# Exploring a minibinder against a Holliday junction resolvase

The target is a Holliday junction resolvase from Companilactobacillus, or possibly one domain of it.

Target sequence: MFLKMTIEGEPVAAQRPRITRRGTYTPPKYAEYKKNIEEQYRKEFNNEQLFERGEPLKVELHFYRSIQKSISNKEHERRASHEVKPAIKSDLDNYIKSVFDGLKCAWFDDGQIVEINATKDYDEQPRVEVTIEKINS

Starting minibinder: SRLERRLEREESWYIGLQAQMRKDYEGMSSSQKRQALKEHDKVHDQHVRVVRALKRARAARKAAAAQ

In silico complex, binder last:
Amino acid sequence: MFLKMTIEGEPVAAQRPRITRRGTYTPPKYAEYKKNIEEQYRKEFNNEQLFERGEPLKVELHFYRSIQKSISNKEHERRASHEVKPAIKSDLDNYIKSVFDGLKCAWFDDGQIVEINATKDYDEQPRVEVTIEKINS
Amino acid sequence: SRLERRLEREESWYIGLQAQMRKDYEGMSSSQKRQALKEHDKVHDQHVRVVRALKRARAARKAAAAQ
Repeated sequence: MFLKMTIEGEPVAAQRPRITRRGTYTPPKYAEYKKNIEEQYRKEFNNEQLFERGEPLKVELHFYRSIQKSISNKEHERRASHEVKPAIKSDLDNYIKSVFDGLKCAWFDDGQIVEINATKDYDEQPRVEVTIEKINS
Repeated sequence: SRLERRLEREESWYIGLQAQMRKDYEGMSSSQKRQALKEHDKVHDQHVRVVRALKRARAARKAAAAQ
């Protein structure tokens, strides 16, 4: 069993719920991003849980953030070719968490994930490329 | 619209195709599985390009209609 998805748009890092006097609050941008990922999965995979309980999973995630517009054409090209890496916020682990939160319906629980390979880069097409496969044992 | 129907057909076709590829994948050897994933990557990338093009065309049509 395997899954491949492209999540279009600027990657959104996971944010901790904020505690207010009126209760717990999840920032709206992050909440919408998670919801949109789940809705895309359910549409593309017919609401099926593709990965069953106890199946060990390998996850591959490639995050592509937008390129700044206020730089030279030469520097823009260096980023578009992945020569220059986004050694800036947001943190890669928070990017990973946001995708896992949106894709929880694809597996039984996160404990099934035994391998993660992840990158972040600049790109002209902001997106997340997701690959998940059951590891054969 | 005509563009909306094309987008719906492309998405439905791809959902069906990848479901069949996942079913065939389960019966493959380890080396066949690696090759099948590479072929699926090509089909997926083509699907993404088609969807992006249709969405751009739809957005351009909506922008022109708003003038």

All structures and binding changes here are computed predictions, and none has been measured.

## L37R

Q: Leu37, on the binder's second helix, rests against the target's Phe2. Going by the prediction, would I regret ordering L37R?

A: Probably; predicted binding gets worse. Arg37 leaves Phe2 for a salt bridge with the target's Glu133. The binder's Tyr25 and Glu26 gain polar links to the target's Glu133 and Lys134, while its Asp41 stops packing against the target's Lys4. The new links apparently don't repay the loss of leucine, so the starting design remains the baseline.

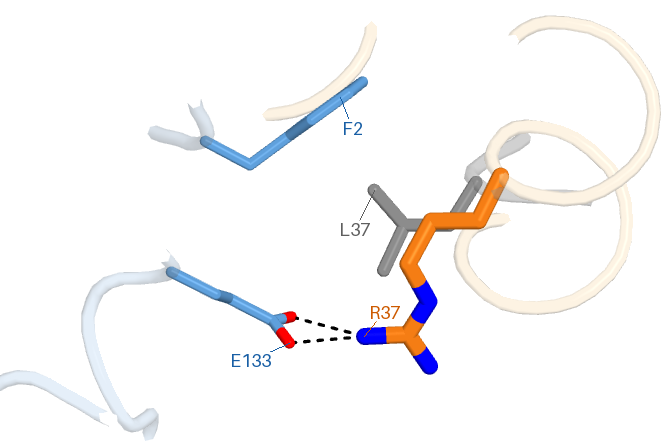
L37R beside Phe2 and Glu133, with the old side chain gray, the new one orange and target residues blue. Here and below, any dashes link polar atoms that lie close in one sampled model; the discussion ignores those that don't recur across predictions.

## L37R+K55R

Q: Consider L37R+K55R, replacing both Phe2's leucine partner and Lys55, a second-helix residue with no steady target contact. Is it predicted to raise, lower or preserve binding?

A: It lowers predicted binding. Arg37 keeps Phe2 this time while pairing with Glu133, and Tyr25 again hydrogen-bonds to Glu133. Arg55 only grazes the target's Glu8. Lost contact with Phe2 therefore cannot be the whole problem with Arg37.

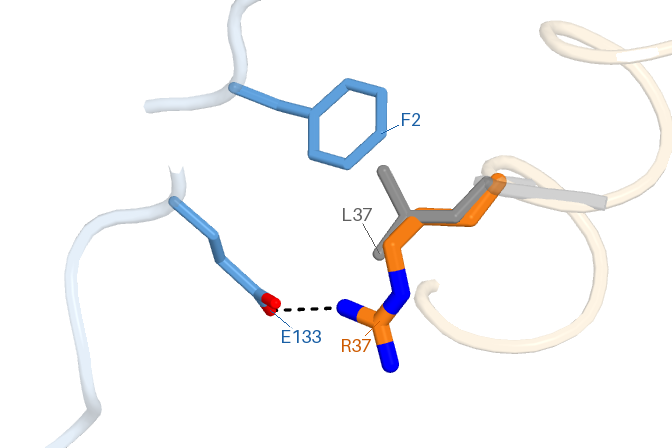
L37R with the target's Phe2 and Glu133.

## L37I

Q: L37I swaps the leucine against Phe2 for its isomer. Is the binder predicted to get stickier?

A: No, likely less sticky. Ile37 touches both Phe2 and Glu133, but Asp41 loses its packing on Lys4. Isoleucine is similarly hydrophobic and branches closer to the backbone, which suggests that shape matters here.

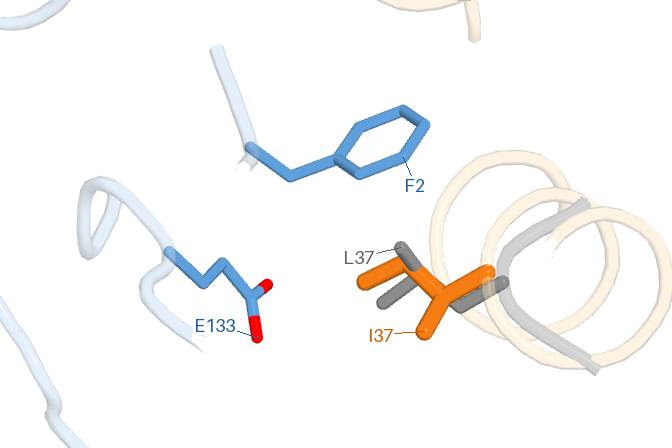
L37I with the target's Phe2 and Glu133.

## V48D

Q: Val48, on the second helix, brushes the target's strand residues Thr6 and Glu8. Is the predicted effect of V48D on affinity positive, negative or null?

A: Strongly negative, and the binder no longer has a reliable placement. Aspartate would bring a negative charge near Glu8 and is costly to shield from water, either of which could explain the drop.

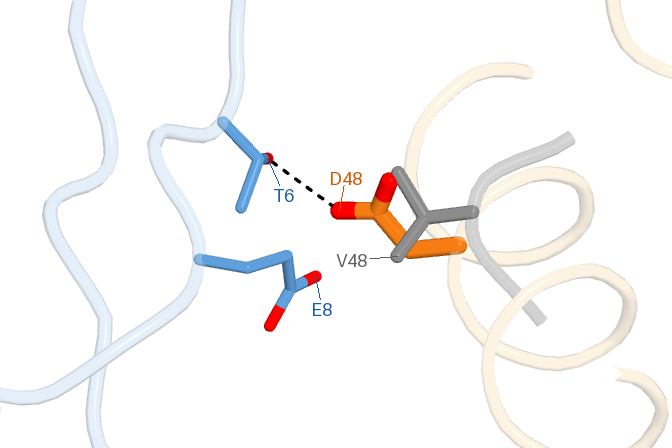
V48D with the target's Thr6 and Glu8.

## D41E

Q: The binder's Asp41, on the second helix, packs against the target's Lys4 and forms a salt bridge with it. Does the prediction make D41E an order I'd regret?

A: Probably; modelled binding weakens. Glu41 has the same charge but holds no lasting contact with the target. Its extra carbon seems to put the carboxylate out of position for Lys4.

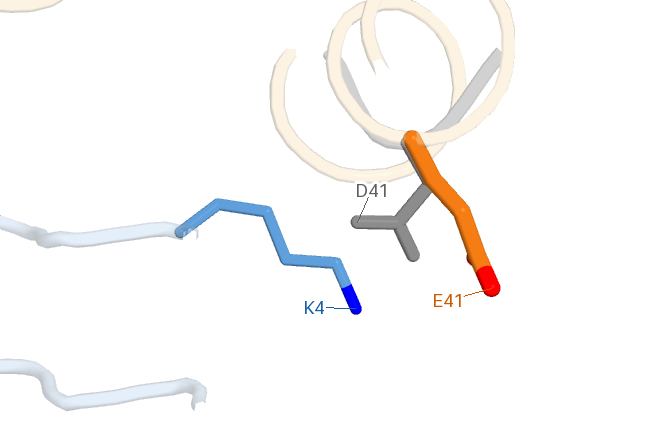
D41E with the target's Lys4.

## Y25E

Q: Consider Y25E, on the first helix, where the tyrosine lies against the target's Met1 and Phe2. Does expected binding rise, fall or hold?

A: It falls steeply, and how the variant docks is uncertain. A broad aromatic ring suits these greasy neighbours, and a small charged group is probably a poor substitute.

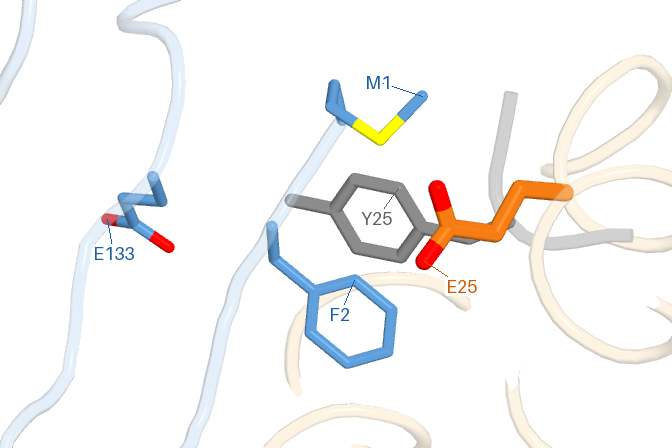
Y25E laid onto the baseline's pose, with the target's Met1, Phe2 and Glu133.

## R22V+R52K

Q: The binder's Arg22, on the first helix, packs against the target's Met1, Phe2, Phe45 and Leu50. Its Arg52, on the second, pairs with Glu8, touches Gln125 and sits near the like-charged Arg127. Is R22V+R52K predicted to make it stickier?

A: No, likely far less sticky, with no trustworthy pose. Valine lacks arginine's reach across the hydrophobic patch, while lysine keeps the charge but loses the flat head that can share several hydrogen bonds. Either could be responsible.

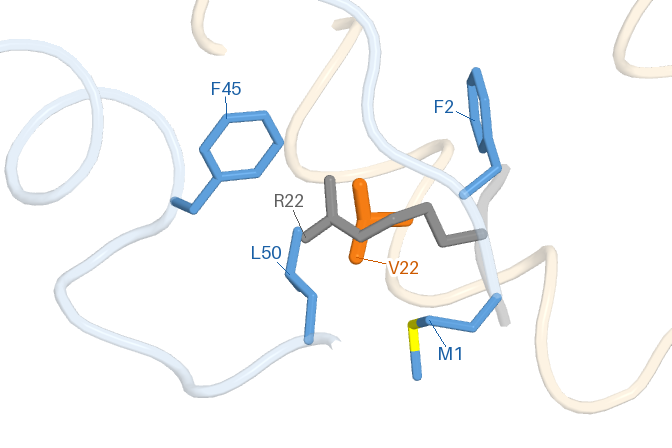
R22V with the target's Met1, Phe2, Phe45 and Leu50.

## R52Q

Q: R52Q removes the charge that pairs with the target's Glu8 and lies close to its Arg127. Is the computed effect on affinity positive, negative or null?

A: Heavily negative, and the complex cannot be placed with confidence. Neutral glutamine avoids repelling Arg127 but cannot form the salt bridge. Arginine's hold on Glu8 seems to be worth much more than the repulsion costs.

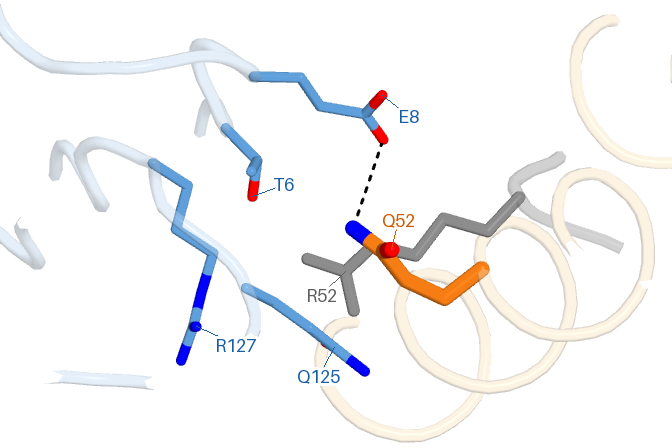
R52Q with the target's Thr6, Glu8, Gln125 and Arg127.

## Q18M+L37R

Q: The binder's Gln18, on the first helix, leans on the target's helical Phe45, and Leu37 leans on Phe2. On the prediction alone, would I regret ordering Q18M+L37R?

A: Very probably; predicted binding gets much worse, and no dependable pose emerges. L37R alone did less harm, so Met18 seems to add to the damage, at least in this pairing. Methionine might suit a phenylalanine neighbour, but it gives up glutamine's ability to hydrogen-bond.

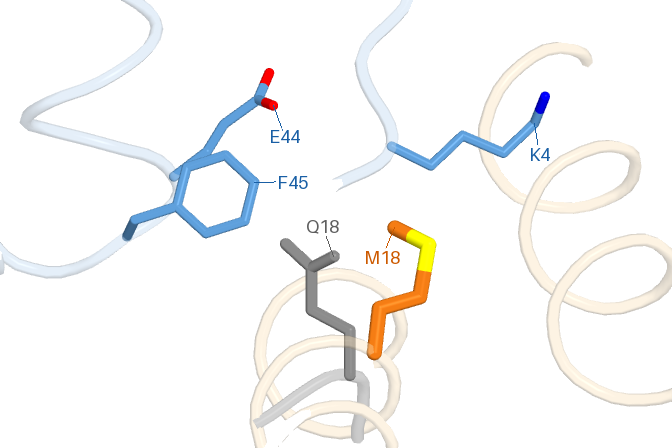
Q18M laid onto the baseline's pose, with the target's Lys4, Glu44 and Phe45.

## L17K+K55R

Q: Consider L17K+K55R. Neither Leu17 on the first helix nor Lys55 on the second steadily touches the target. Does the pair raise, lower or preserve predicted binding?

A: It raises it greatly, and both replacements enter the baseline. Lys17 makes no steady contact and Arg55 only skims Glu8, so the contacts don't explain the gain. Lysine may suit a water-facing position better than leucine, and arginine may be drawn toward Glu8. Neither is tested alone, so the credit stays with the pair.

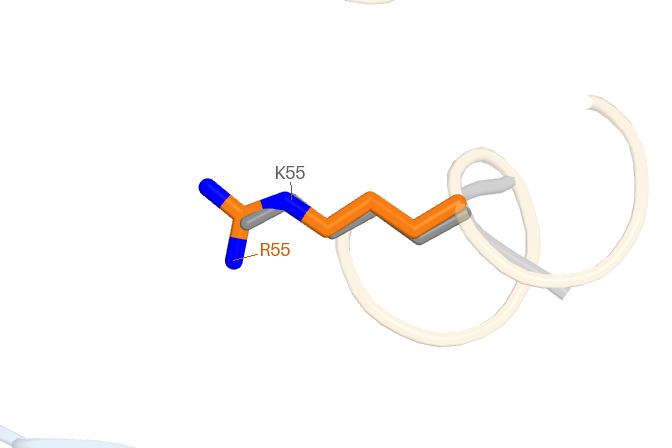
K55R, with no target residue close enough to be drawn.

## L37R with Lys17 and Arg55 in place

Q: Leu37 still rests on the target's Phe2 in the new baseline. Is L37R expected to make this version stickier?

A: No, likely less sticky. Arg37 touches Phe2 and forms the salt bridge with Glu133, yet the design falls behind. The contacts don't show why, though a charged group may simply sit less comfortably than leucine beside that ring.

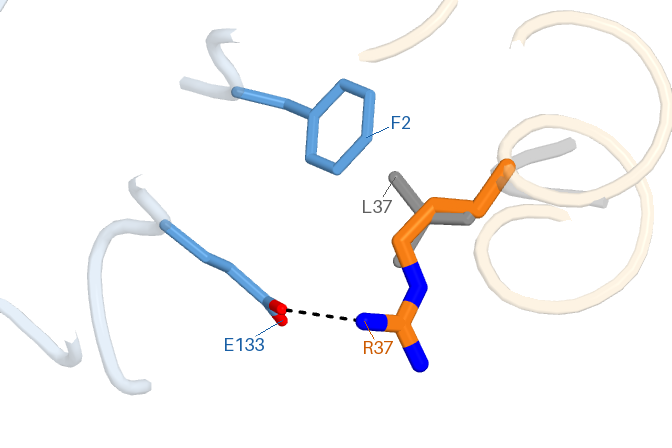
L37R with the target's Phe2 and Glu133.

## L37P+R52K

Q: L37P+R52K changes the leucine on Phe2 and the arginine that contacts Glu8 and Gln125. Is the modelled effect on affinity positive, negative or null?

A: Sharply negative, with the binding geometry left in doubt. Proline lacks the backbone NH that a helix needs and may distort the second helix. Lys52 has now appeared in two pairs with large predicted losses, but each time alongside another suspect.

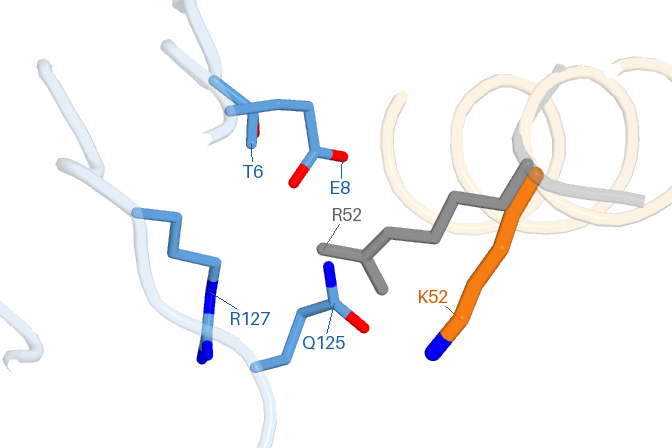
R52K laid onto the baseline's pose, with the target's Thr6, Glu8, Gln125 and Arg127.

## Y14L

Q: Tyr14, on the binder's first helix, has no regular contact with the target. Would the prediction have me regret ordering Y14L?

A: No, it improves predicted binding and joins the baseline. Leu14 makes no steady contact either, but other residues shift. The binder's His47 now packs on the target's Glu44, and Arg55 settles against Glu8. Meanwhile, Gln18 gives up Phe45 and a hydrogen bond to the backbone of Glu44. The benefit looks indirect: a smaller, helix-friendly side chain may let the binder seat itself differently.

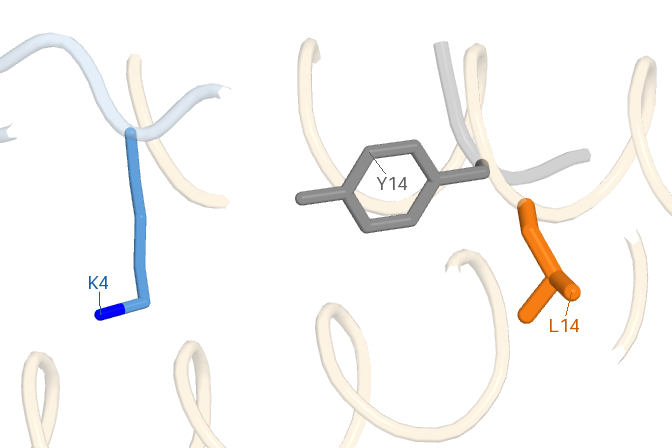
Y14L with the target's Lys4.

## H44Y

Q: Consider H44Y. The binder's His44, on the second helix, packs along the target's Lys4 and Met5 and hydrogen-bonds to Thr6. Does computed binding rise, fall or hold?

A: It falls. Tyr44 keeps those contacts and adds a hydrogen bond to the backbone of Thr6. However, the binder's His40 loses its packing on Lys4, and Val48 loses its packing on Thr6. The longer side chain may be pushing its neighbours off the strand.

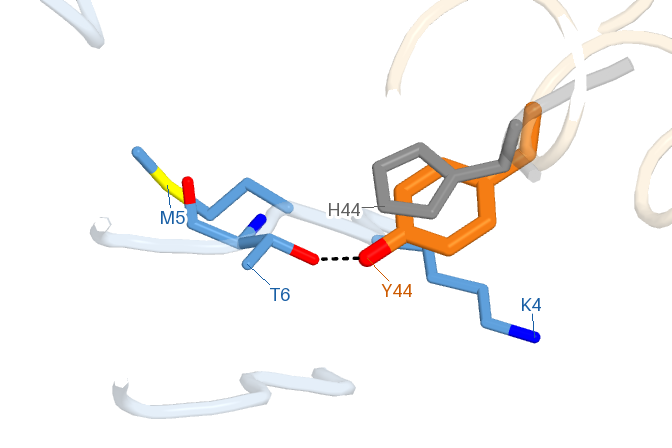
H44Y with the target's Lys4, Met5 and Thr6.

## Y25D

Q: Y25D puts aspartate in place of the ring that covers the target's Met1 and Phe2. Is a stickier binder predicted?

A: No, likely much less sticky, and its position on the target is unresolved. This echoes Y25E: both acids remove the ring and bring charge to a nonpolar patch, which plausibly accounts for both losses.

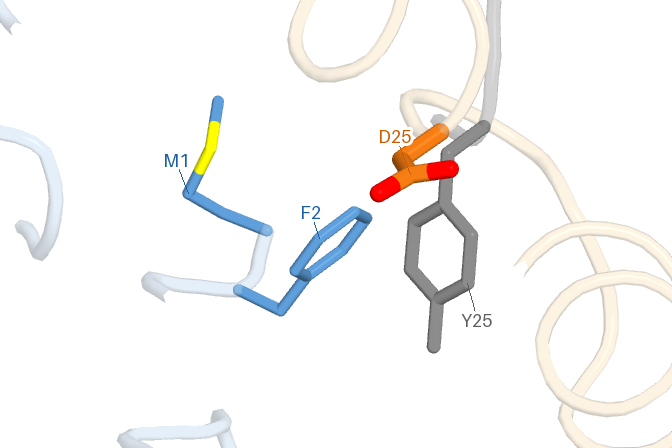
Y25D laid onto the baseline's pose, with the target's Met1 and Phe2.

## D41E+R55H

Q: The binder's Asp41 forms a salt bridge with Lys4, and its Arg55 lies against Glu8. Is the predicted effect of D41E+R55H on affinity positive, negative or null?

A: Markedly negative. Glu41 touches Lys4 without forming the salt bridge, and the shorter, mostly neutral His55 drops out of steady contact. D41E alone hurt an earlier baseline, and losing arginine near Glu8 may compound that.

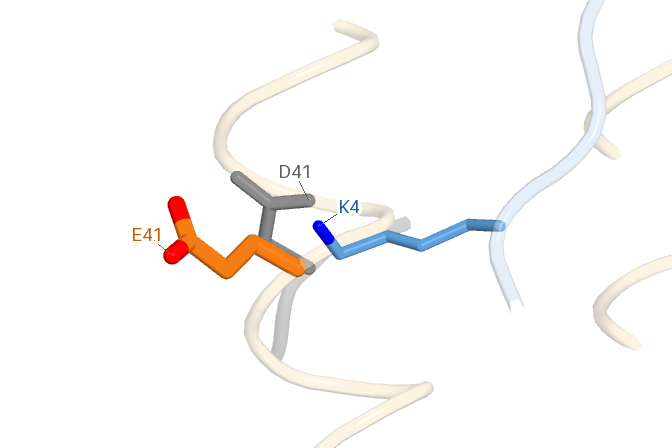
D41E with the target's Lys4.

## Y25F+H44V

Q: The binder's Tyr25 covers Met1 and Phe2, while its His44 meets Lys4, Met5 and Thr6. Judging by the prediction, is Y25F+H44V an order I'd regret?

A: Very probably; expected binding drops a long way, and no convincing pose remains. Phenylalanine keeps the ring and loses only a hydroxyl, whereas valine loses both histidine's ring and its hydrogen bonding. H44V is the more drastic change, but the pair can't establish which one is responsible.

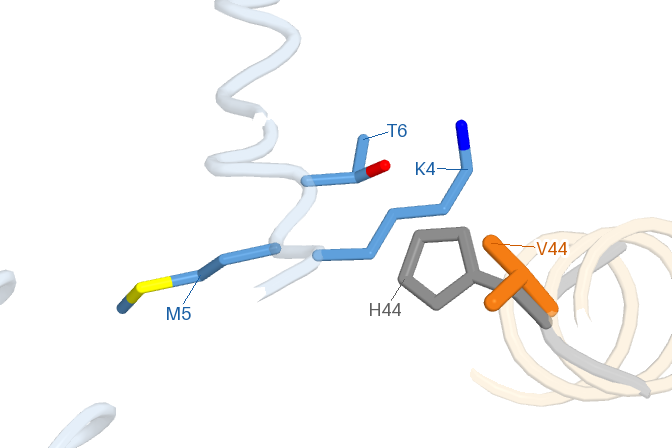
H44V laid onto the baseline's pose, with the target's Lys4, Met5 and Thr6.

## R55F

Q: Consider R55F, replacing the arginine that rests on the target's Glu8. Does it raise, lower or preserve modelled binding?

A: It lowers it greatly, leaving the docking uncertain. Phenylalanine offers an acidic neighbour neither positive charge nor a hydrogen-bond donor. Together with the His55 variant, this suggests that the position prefers a long, basic side chain.

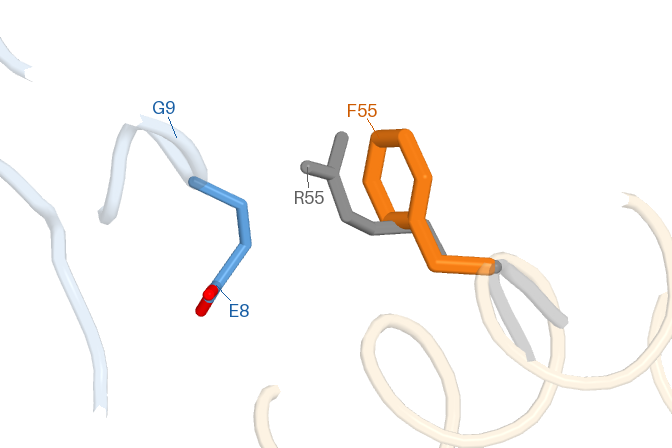
R55F laid onto the baseline's pose, with the target's Glu8 and Gly9.

## R22Q+V48S

Q: In this baseline, the binder's Arg22 spans Met1, Phe2 and Phe45, and its Val48 packs on Thr6. Is R22Q+V48S predicted to make it stickier?

A: No, likely far less sticky. Gln22 keeps Phe2 and Phe45 and hydrogen-bonds to the backbone of Phe2, but both it and Tyr25 lose Met1. Ser48 only brushes Thr6 and Glu8. The binder's Glu11 no longer sits near the target's like-charged Glu44, but that relief seems too small to offset thinner packing at both replaced positions.

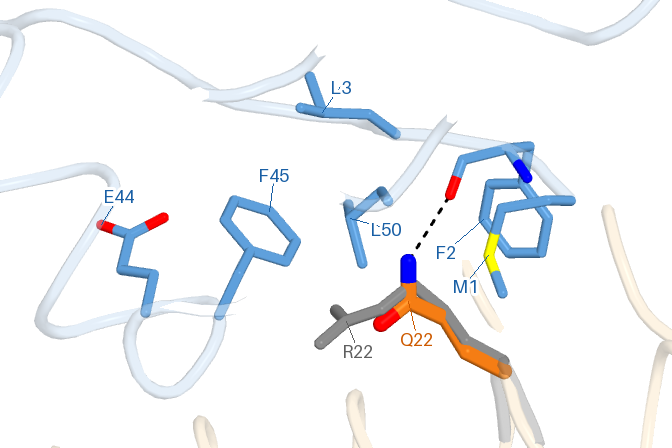
R22Q with the target's Met1, Phe2, Leu3, Glu44, Phe45 and Leu50.

## The best design: Y14L+L17K+K55R

The best design carries L17K+K55R and the later Y14L. Its predicted binding is far better than the starting design's, and its interface is modelled with confidence.

Final sequence: SRLERRLEREESWLIGKQAQMRKDYEGMSSSQKRQALKEHDKVHDQHVRVVRALRRARAARKAAAAQ

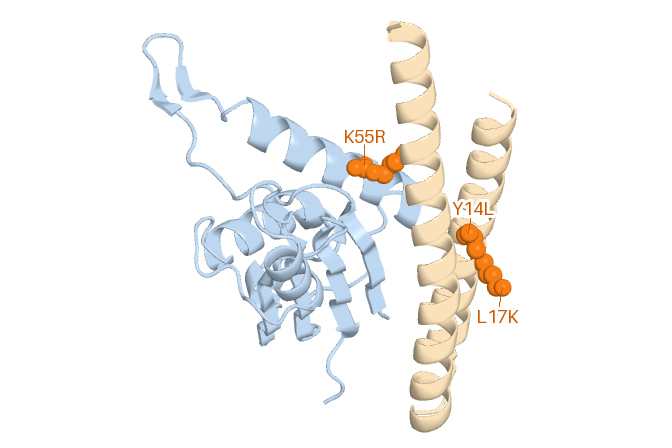
The whole final complex, with the target pale blue, the binder pale orange and the side chains that differ from the start as orange spheres.

## What this target wants from a binder

The predictions favor broad coverage of the target's Met1, Phe2 and Phe45. The binder supplies it with a long arginine at 22, an aromatic tyrosine at 25 and leucine at 37, supported by His40 and by Glu26's hydrogen bond to the Met1 backbone.

Along the target's strand, they favor a short aspartate at binder position 41 for Lys4, histidine at 44 and a small hydrophobic valine at 48 for Thr6, and arginines at 52 and 55 for Glu8. The binder's Glu11, Ile15 and His47 meet the target's helix at Lys43 and Glu44, though their importance is untested.

Positions without steady contacts deserve attention too. The predictions prefer leucine to tyrosine at 14, and favor lysine at 17 when introduced together with Arg55.

They argue against acids at 25 or 48, glutamate at 41, tyrosine at 44, glutamine at 52, phenylalanine at 55, and arginine or isoleucine at 37. Extra polar contacts, such as a salt bridge to Glu133 or another hydrogen bond to Thr6, do not by themselves improve predicted binding.